Biochemist: The target is a BrnT family toxin from Blastochloris sulfoviridis, with this sequence: MYKIINHVHEFEWDEAKRLSNIEKHGVDFEDIAPAFDDEGALHIQDNRFSYGEERFIMIARYEKIILSIVYTPRGEKTRIISARAANLKERALYERS

The starting antibody Fv, numbered sequentially along each chain, is: VH: EVKLVESGGGLVQPGGSLTLSCATSGFTFSSYGMYWVRQTPEKRLEWVAYIFGGGAWIYYSDAVKGRFTISRDNAKNTLFLQMSRLKSEDTAVYYCARSRKNYVDYWGQGTSVTVSS VL: DVVMTQTPLSLPVSLGDQASISCRSSQSLLAPSGVNYLHWYLQKPGQSPKLLIYKASNRASGVPDRFSGSGSGTDFTLKISRVEAEDLGVYFCSQLLIIPWLTFGGGTKLEIK

Co-folded model of the target and the binder:
């Protein structure tokens, strides 16, 4: 539930996932919070697998790159599941405007 | 000039099938997500299906899941909706709609589908 | 699903009147970025819907400045400062916070009394 603009965003993640994400994708969950402030971001339901919870994909700019970030709401926190550079199709979707 | 032109609507019996097409021009079709949105006889607007890219992101509303298939031909700038096992509840005007990230910015004029015995 | 509730259902006006239409969502449409993913459409008689306002307050290209959108979170308002004949039709609010879940309000018919 996205109900407040003036809350400080709090994030959480699984530490083993953070470390493996760095190894696989070169992206550290600790650094990417500013992507969630991108007014040009796109949010889409992640329907790739049957999860025990709803997961979403944000395609957003972080500095000079476009990221694809999988997340899920957890009360007032945002749980980051994975993050990587956006692929060509995702970049095309983000960059037309 | 962005243009979206739907076709293929008509009168069908319950259980029948119909394929709708949407011809697009005036923009880079392959770069946009596309919706089918329908307007019921009661004038309510309901999303039906969404597609982006070459088919990597495809979604259906619960009302049509398993019966309808959305697809696109990016080389021909055309969006499709294959409808099967049609029900009276599917009676509506069907619109092709262009999605600009998280809002629809252009609609076609619609094509009418009537499912009646 | 995010339910959108519009009031009033019908809004009879005289030309030149101010008009105000309310839209309420069952959950917040405010994204972490501060953007409200609430949009307004006008469907004129015999036509398809056309985008009027996007992201709560931004007028679409070619939309006169007598139209304004406001609100945040769950409560949104569309105002028309001086109604003209070309403004008559049905107004729909819509949300698309998360693709593909696009939902619409029930519509408000603006008509001459």
């Amino acid at each position: 539930m996205y109900k407040i603009i003036n809350h400080v965003h709090e994030f959480e993640w699984d530490e083993a996932k953070r470390l493996s994400n760095i190894e696989k994708h070169g992206v550290d969950f600790e650094d990417i919070a500013p992507a969630f402030d991108d007014e040009g971001a796109l949010h889409i339901q992640d329907n790739r697998f049957s999860y025990g919870e709803e997961r979403f994909i944000m395609i957003a700019r972080y500095e000079k790159i476009i990221l694809s970030i999988v997340y899920t709401p957890r009360g007032e926190k945002t749980r980051i599941i994975s993050a990587r550079a956006a692929n060509l199709k995702e970049r095309a979707l983000y960059e037309r405007s | 000039e962005v243009k979206l032109v739907e076709s293929g609507g008509g009168l069908v019996q319950p259980g029948g099938s119909l394929t709708l097409s949407c011809a697009t021009s005036g923009f880079t079709f392959s770069s946009y997500g596309m919706y089918w949105v329908r307007q019921t006889p009661e004038k309510r607007l309901e999303w039906v299906a969404y597609i982006f890219g070459g088919g990597a992101w495809i979604y259906y509303s619960d009302a049509v899941k398993g019966r309808f298939t959305i697809s696109r031909d990016n080389a021909k700038n055309t969006l499709f909706l294959q409808m099967s096992r049609l029900k009276s509840e599917d009676t509506a005007v069907y619109y092709c709609a262009r999605s600009r990230k998280n809002y629809v910015d252009y609609w076609g004029q619609g094509t009418s589908v009537t499912v009646s015995s | 699903d995010v339910v959108m509730t519009q009031t009033p259902l019908s809004l009879p006006v005289s030309l030149g009147d101010q008009a105000s239409i309310s839209c309420r969502s069952s959950q917040s449409l405010l994204a972490p970025s501060g953007v409200n993913y609430l949009h307004w459409y006008l469907q004129k008689p015999g036509q398809s819907p056309k985008l009027l306002i996007y992201k709560a307050s931004n007028r679409a290209s070619g939309v006169p400045d007598r139209f304004s959108g406001s609100g945040s979170g769950t409560d949104f308002t569309l105002k028309i400062s001086r109604v003209e004949a070309e403004d008559l039709g049905v107004y729909f609010c819509s949300q698309l916070l998360i693709i593909p879940w696009l939902t619409f309000g029930g519509g408000t018919k603006l008509e001459i009394k």

Structural biologist: All structures here are computed rather than measured, as is every judgment that a mutation strengthens, weakens or preserves binding.

Biochemist: What does the first trial, heavy R100E, do?

Structural biologist: It is expected to hurt badly. In CDR-H3, R100 rests against target S97, while the mutant has no reliable pose. Reversing the charge near the target's C-terminus may be the problem.

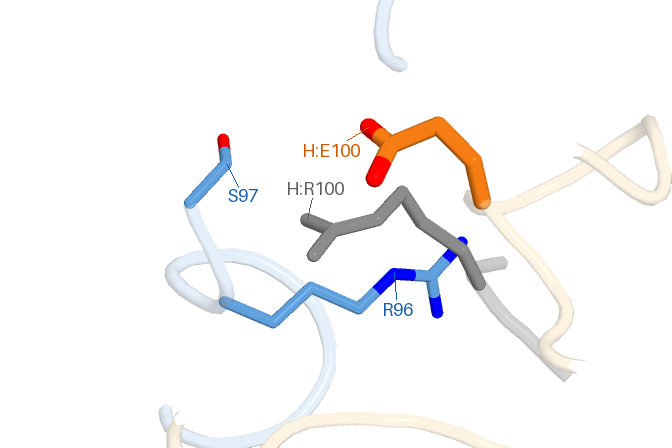
Heavy R100E beside target R96 and S97, with the old side chain gray, the new one orange and the target blue. In every panel, a dashed line is a polar contact in that particular model; the text follows the consensus of the predictions, so the two can differ.

Biochemist: What about light A31F with P32F?

Structural biologist: That is a better predicted binder and becomes the parent. In CDR-L1, A31 has no consistent contact, whereas F31 reaches target I4, F36, H43, M58 and Y71. F32 keeps proline's contacts with target H9 and F36, adding I4 and T78. Together the rings probably cover more of this largely hydrophobic patch.

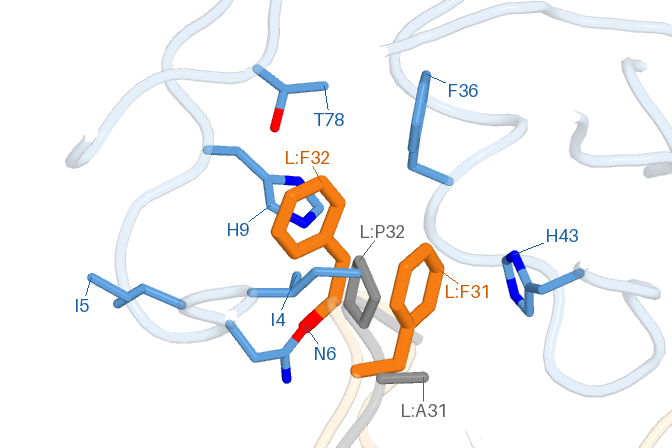
Light A31F and P32F with target I4, H9, F36, H43 and T78.

Biochemist: And heavy Y50D with light L30F?

Structural biologist: The pair is predicted to be strongly deleterious. Heavy Y50 grazes target I44, and aspartate loses that touch. Light F30 meets target N6 more loosely than leucine does. Heavy N102 also loses its hydrogen bond to the target H43 backbone, so the damage may be partly indirect.

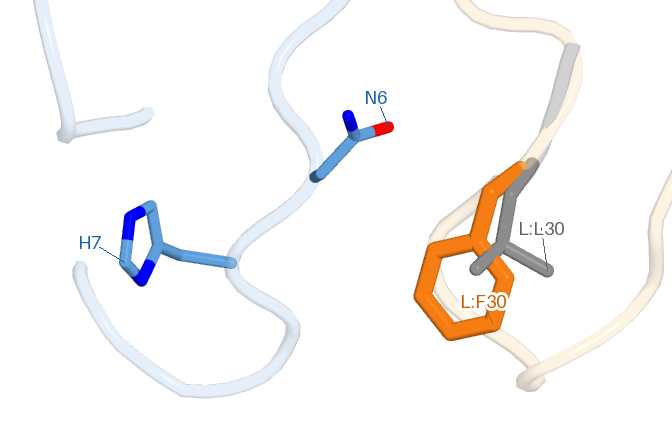
Light L30F near target N6 and H7.

Biochemist: How do heavy G54L and light S33T fare?

Structural biologist: They make a much poorer predicted binder. Heavy 54 only skims target K89 either way. Light T33 still lies against target D37 and E39 but lacks serine's backbone hydrogen bond to target F36, perhaps because its branched side chain shifts the loop.

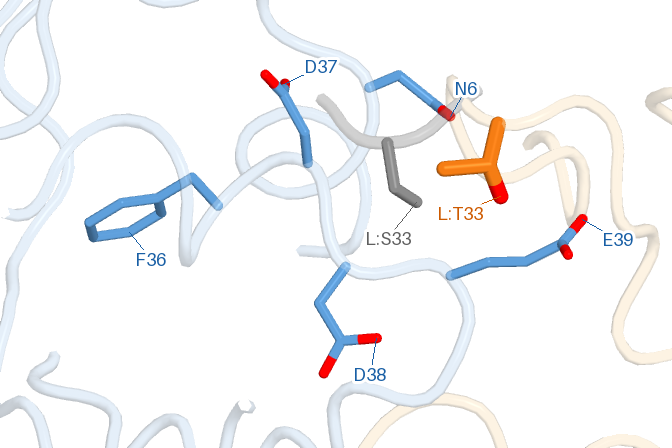
Light S33T with target F36, D37 and E39.

Biochemist: Suppose we combine heavy Y32K and light F32P.

Structural biologist: That is expected to hurt. Heavy Y32, in CDR-H1, hydrogen-bonds to the target R96 backbone and touches S97, while lysine merely brushes L93. Light P32 trades the ring's contacts with target I4, H9, F36 and T78 for H7 alone. Either loss could matter.

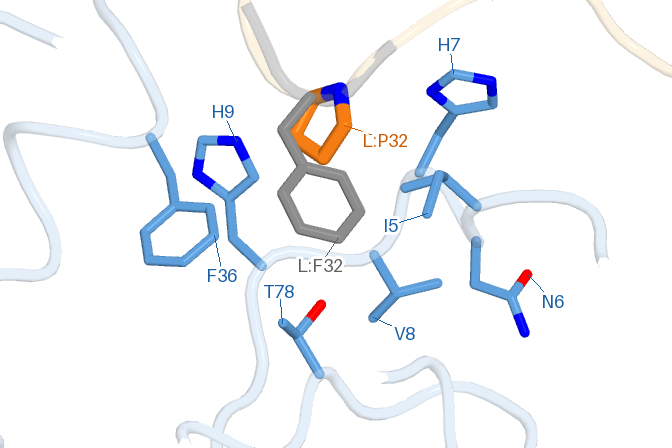
Light F32P with target H7, H9, F36 and T78.

Biochemist: What happens with heavy G53I and I58K?

Structural biologist: These CDR-H2 mutations are predicted to be beneficial, and both join the parent. Glycine hardly reaches target L93, but isoleucine settles against L93 and K89, plausibly adding nonpolar contact along that helix. Heavy 58 bonds to target N47 through its backbone with either side chain. Their separate contributions are unknown.

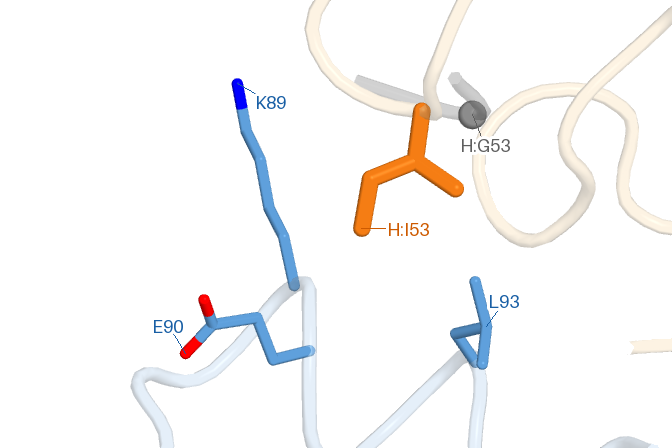
Heavy G53I with target K89, E90 and L93.

Biochemist: And light F32S with W101L?

Structural biologist: Predicted binding falls sharply. Serine gains a hydrogen bond to the target F36 backbone and keeps V8, but gives up the ring's packing against target I5, N6, H7, F36 and T78. In CDR-L3, W101 lies against target Q45 and F56, while leucine only grazes Q45. One hydrogen bond seems poor compensation for two rings.

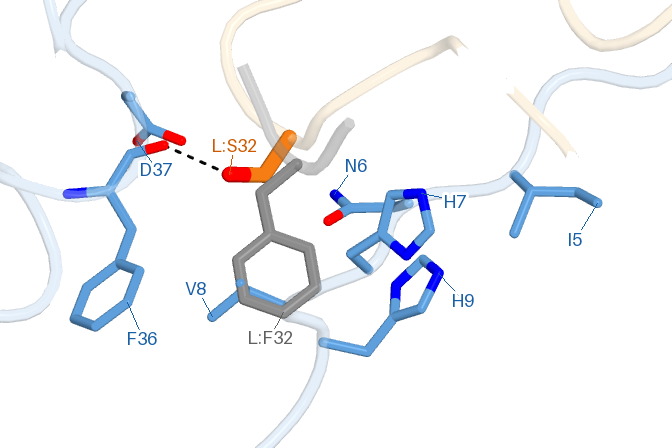
Light F32S with target I5, H7, V8 and F36.

Biochemist: What comes of heavy Y59N with light S33R?

Structural biologist: The result is a far poorer predicted binder. Light R33 forms a salt bridge with target D37, replacing serine's contacts with D37 and E39. But heavy Y59 lies along target I44, Q45 and N47 and hydrogen-bonds to the Q45 backbone, and asparagine retains only faint contact. That loss may outweigh the bridge.

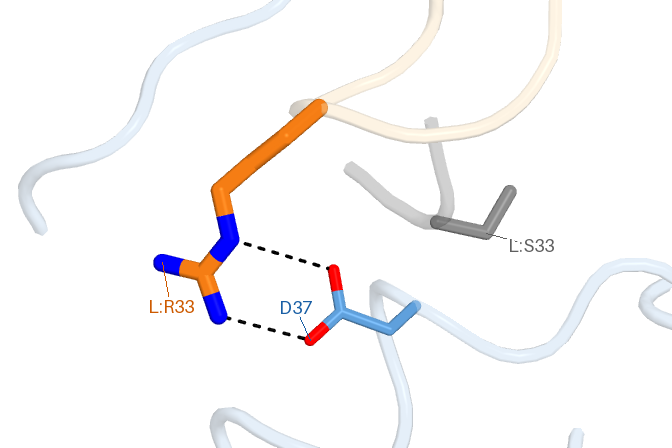
Light S33R near target D37, with the old binder superimposed on the new pose.

Biochemist: How about heavy T28Y and F52N?

Structural biologist: They are expected to hurt considerably. T28 hydrogen-bonds to target R96, F52 spans target I44 and L93, and neither replacement holds a stable contact. A small polar amide is probably a poor match for those aliphatic side chains.

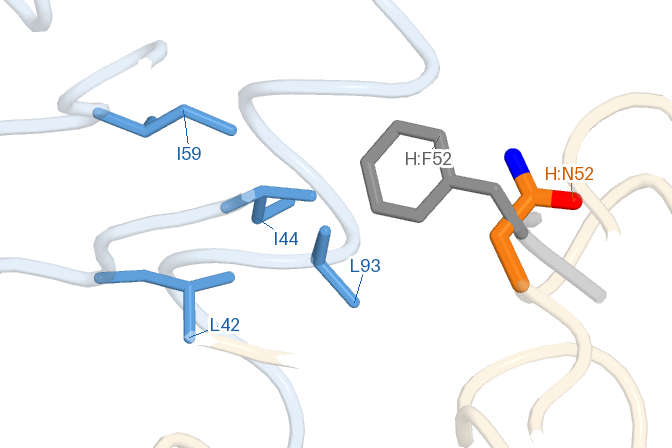
Heavy F52N with target L42, I44 and L93.

Biochemist: And heavy I53D together with light F32P?

Structural biologist: This is predicted to be highly deleterious. Heavy D53 loses isoleucine's contacts with target K89 and L93, forming no salt bridge with the lysine. Light P32 only skims target I5, F36 and D37. Both sites appear to lose nonpolar packing.

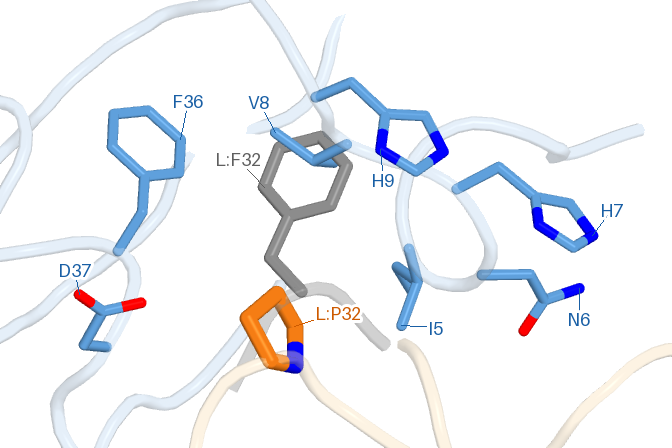
Light F32P with target I5, F36 and D37.

Biochemist: What does light F31Y do alone?

Structural biologist: It gives a much poorer predicted binder. Tyrosine keeps contact with target H43, adds a hydrogen bond to it and swaps target I5 for I4. Those contacts don't explain the drop, though the hydroxyl may be costly to bury.

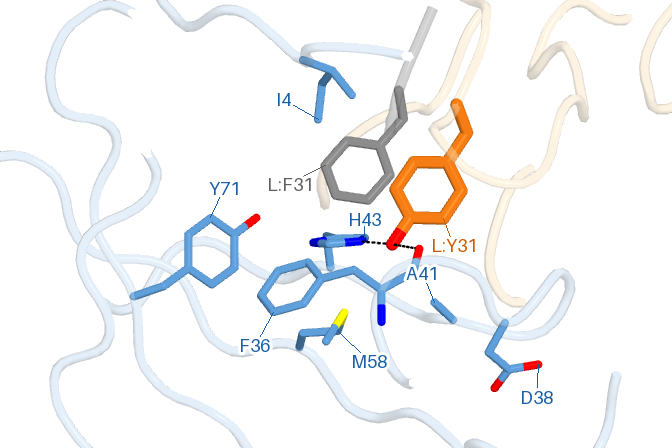
Light F31Y with target I4, F36, H43 and Y71.

Biochemist: Consider heavy F52S with light S33E.

Structural biologist: That is expected to hurt severely, and no trustworthy pose emerges. Heavy S52 lacks the ring that meets target I44 and L93, while light E33 would put negative charge beside target D37 and E39. Both are plausible causes.

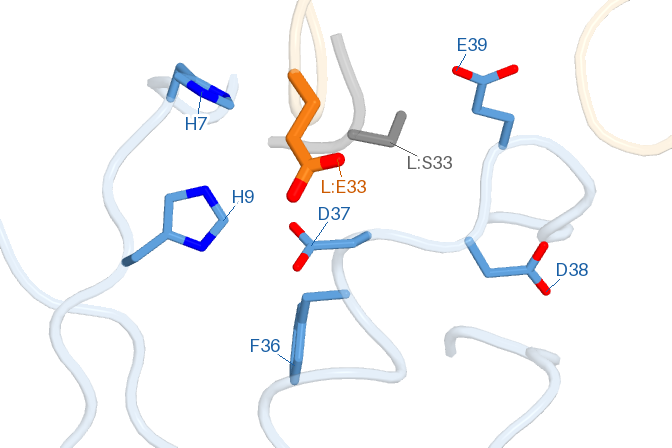
Light S33E near target D37 and E39, with the variant superimposed on the earlier design's pose.

Biochemist: What about light S28L and W101Y?

Structural biologist: They are predicted to be very deleterious. Light 28 loses only a glancing contact with target I4. Light Y101 retains target Q45 but not F56, suggesting that tryptophan's larger ring is needed to reach both.

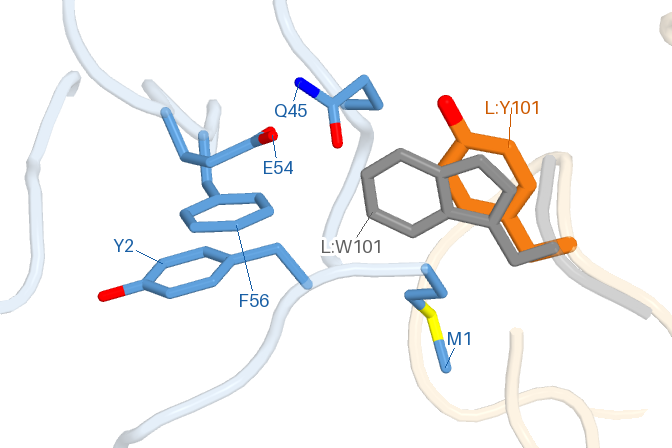
Light W101Y with target Q45 and F56.

Biochemist: And heavy S31G with Y32I?

Structural biologist: That is a poorer predicted binder. S31 hydrogen-bonds to target R96, and Y32 to its backbone. Glycine just brushes target L93 and isoleucine makes no lasting contact, so losing this polar grip probably accounts for the decline.

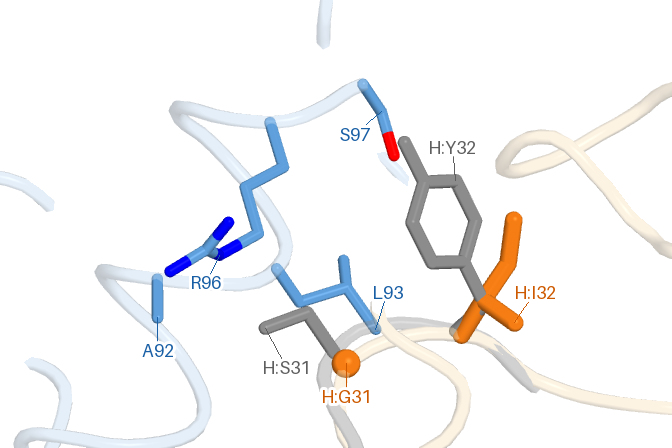
Heavy S31G and Y32I with target L93, R96 and S97.

Biochemist: How does light Y37F compare?

Structural biologist: It is predicted to be neutral, so the parent stays. Tyrosine only grazes target E39, A41 and H43, and phenylalanine still grazes H43. This hydroxyl seems dispensable.

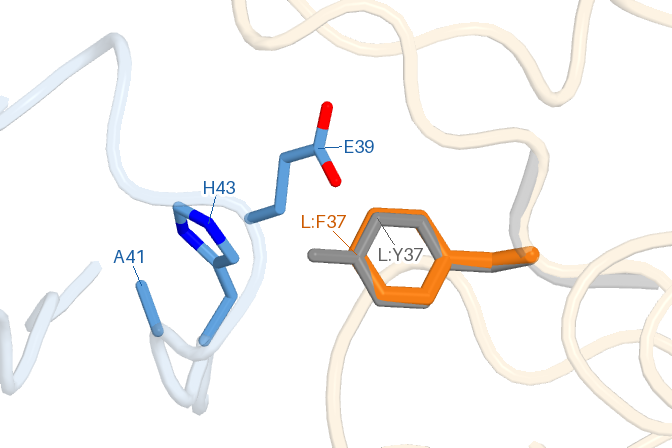
Light Y37F with target E39, A41 and H43.

Biochemist: And heavy Y32F with light S28A?

Structural biologist: The pair is expected to hurt greatly. Without its hydroxyl, heavy 32 loses the hydrogen bond to the target R96 backbone. Light 28 merely shifts a faint contact from target I4 to N6. That points toward the hydroxyl, without isolating it.

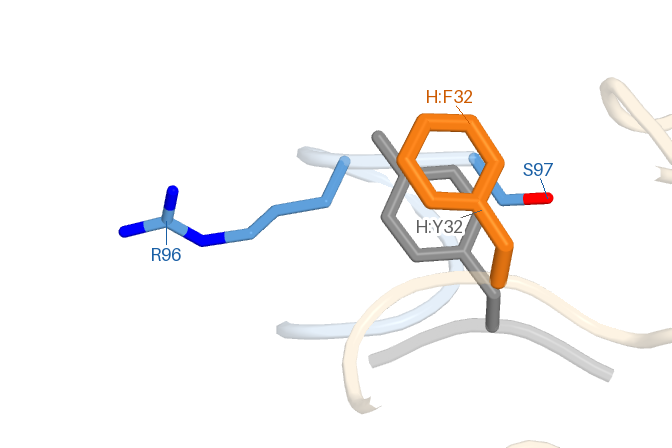
Heavy Y32F beside target R96 and S97.

Biochemist: What does heavy W57F do?

Structural biologist: It yields a better predicted binder and becomes the parent. The smaller CDR-H2 ring keeps target R48 and I57 but lets go of D46. Elsewhere some contacts fade, while heavy F52 gains target L42 and light F32 gains target H43 and Y71. The interface may settle more snugly, though the cause is uncertain.

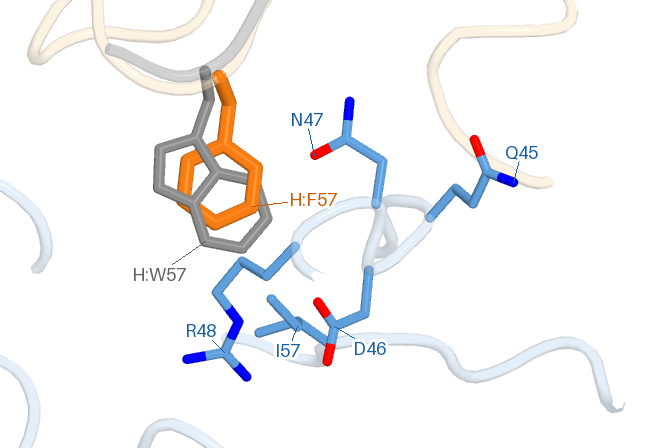
Heavy W57F with target D46, R48 and I57.

Biochemist: And heavy G54I?

Structural biologist: It is predicted to be neutral and isn't kept. Glycine skims target K89, and isoleucine only skims N87, K89 and E90. This hints that light S33T causes the earlier drop with heavy G54L, although leucine may behave differently.

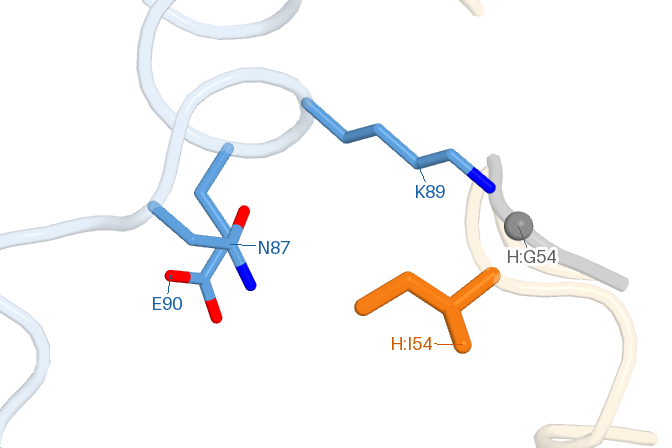
Heavy G54I near target N87, K89 and E90.

Biochemist: Which design is best overall?

Structural biologist: The one carrying light A31F and P32F with heavy G53I, W57F and I58K. It is a far better predicted binder than the start, with a confidently modelled interface. Its sequence is: VH: EVKLVESGGGLVQPGGSLTLSCATSGFTFSSYGMYWVRQTPEKRLEWVAYIFIGGAFKYYSDAVKGRFTISRDNAKNTLFLQMSRLKSEDTAVYYCARSRKNYVDYWGQGTSVTVSS VL: DVVMTQTPLSLPVSLGDQASISCRSSQSLLFFSGVNYLHWYLQKPGQSPKLLIYKASNRASGVPDRFSGSGSGTDFTLKISRVEAEDLGVYFCSQLLIIPWLTFGGGTKLEIK

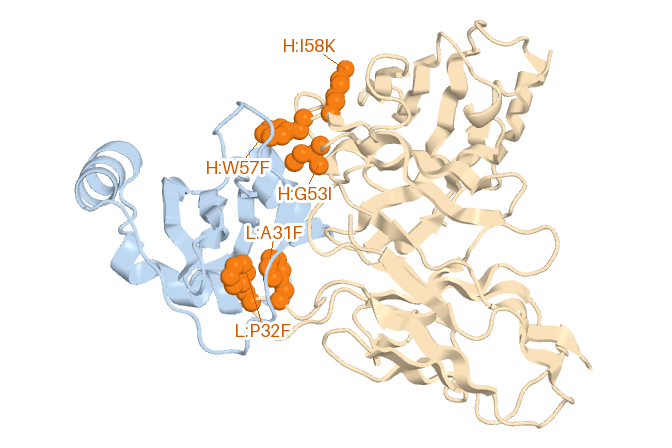
The whole final complex, with the target pale blue, the binder pale orange and side chains that differ from the start as orange spheres.

Biochemist: So what does this target want from a binder?

Structural biologist: The predictions favor nonpolar packing flanked by hydrogen bonds. That means phenylalanines at light 31 and 32 around target F36 and H43, and tryptophan at light 101 against target Q45 and F56. On the heavy chain, they favor F52 and I53 against target L93, F57 against target R48 and I57, and Y59 along target I44 to N47.

Heavy T28, S31 and Y32 supply polar side chains around target R96, and heavy R100 and K101 supply basic ones near S97. Small light S33 fits beside target F36, D37 and E39. Backbone hydrogen bonds from light I99 to target H43 and Q45 persist in the final model.

The predictions argue against an acid at heavy 100 or a hydroxyl on the light 31 ring. Less certainly, since those mutations come in pairs, they disfavor shrinking the key rings other than heavy 57, replacing heavy Y32, making heavy 52 or 53 polar, or enlarging light 33.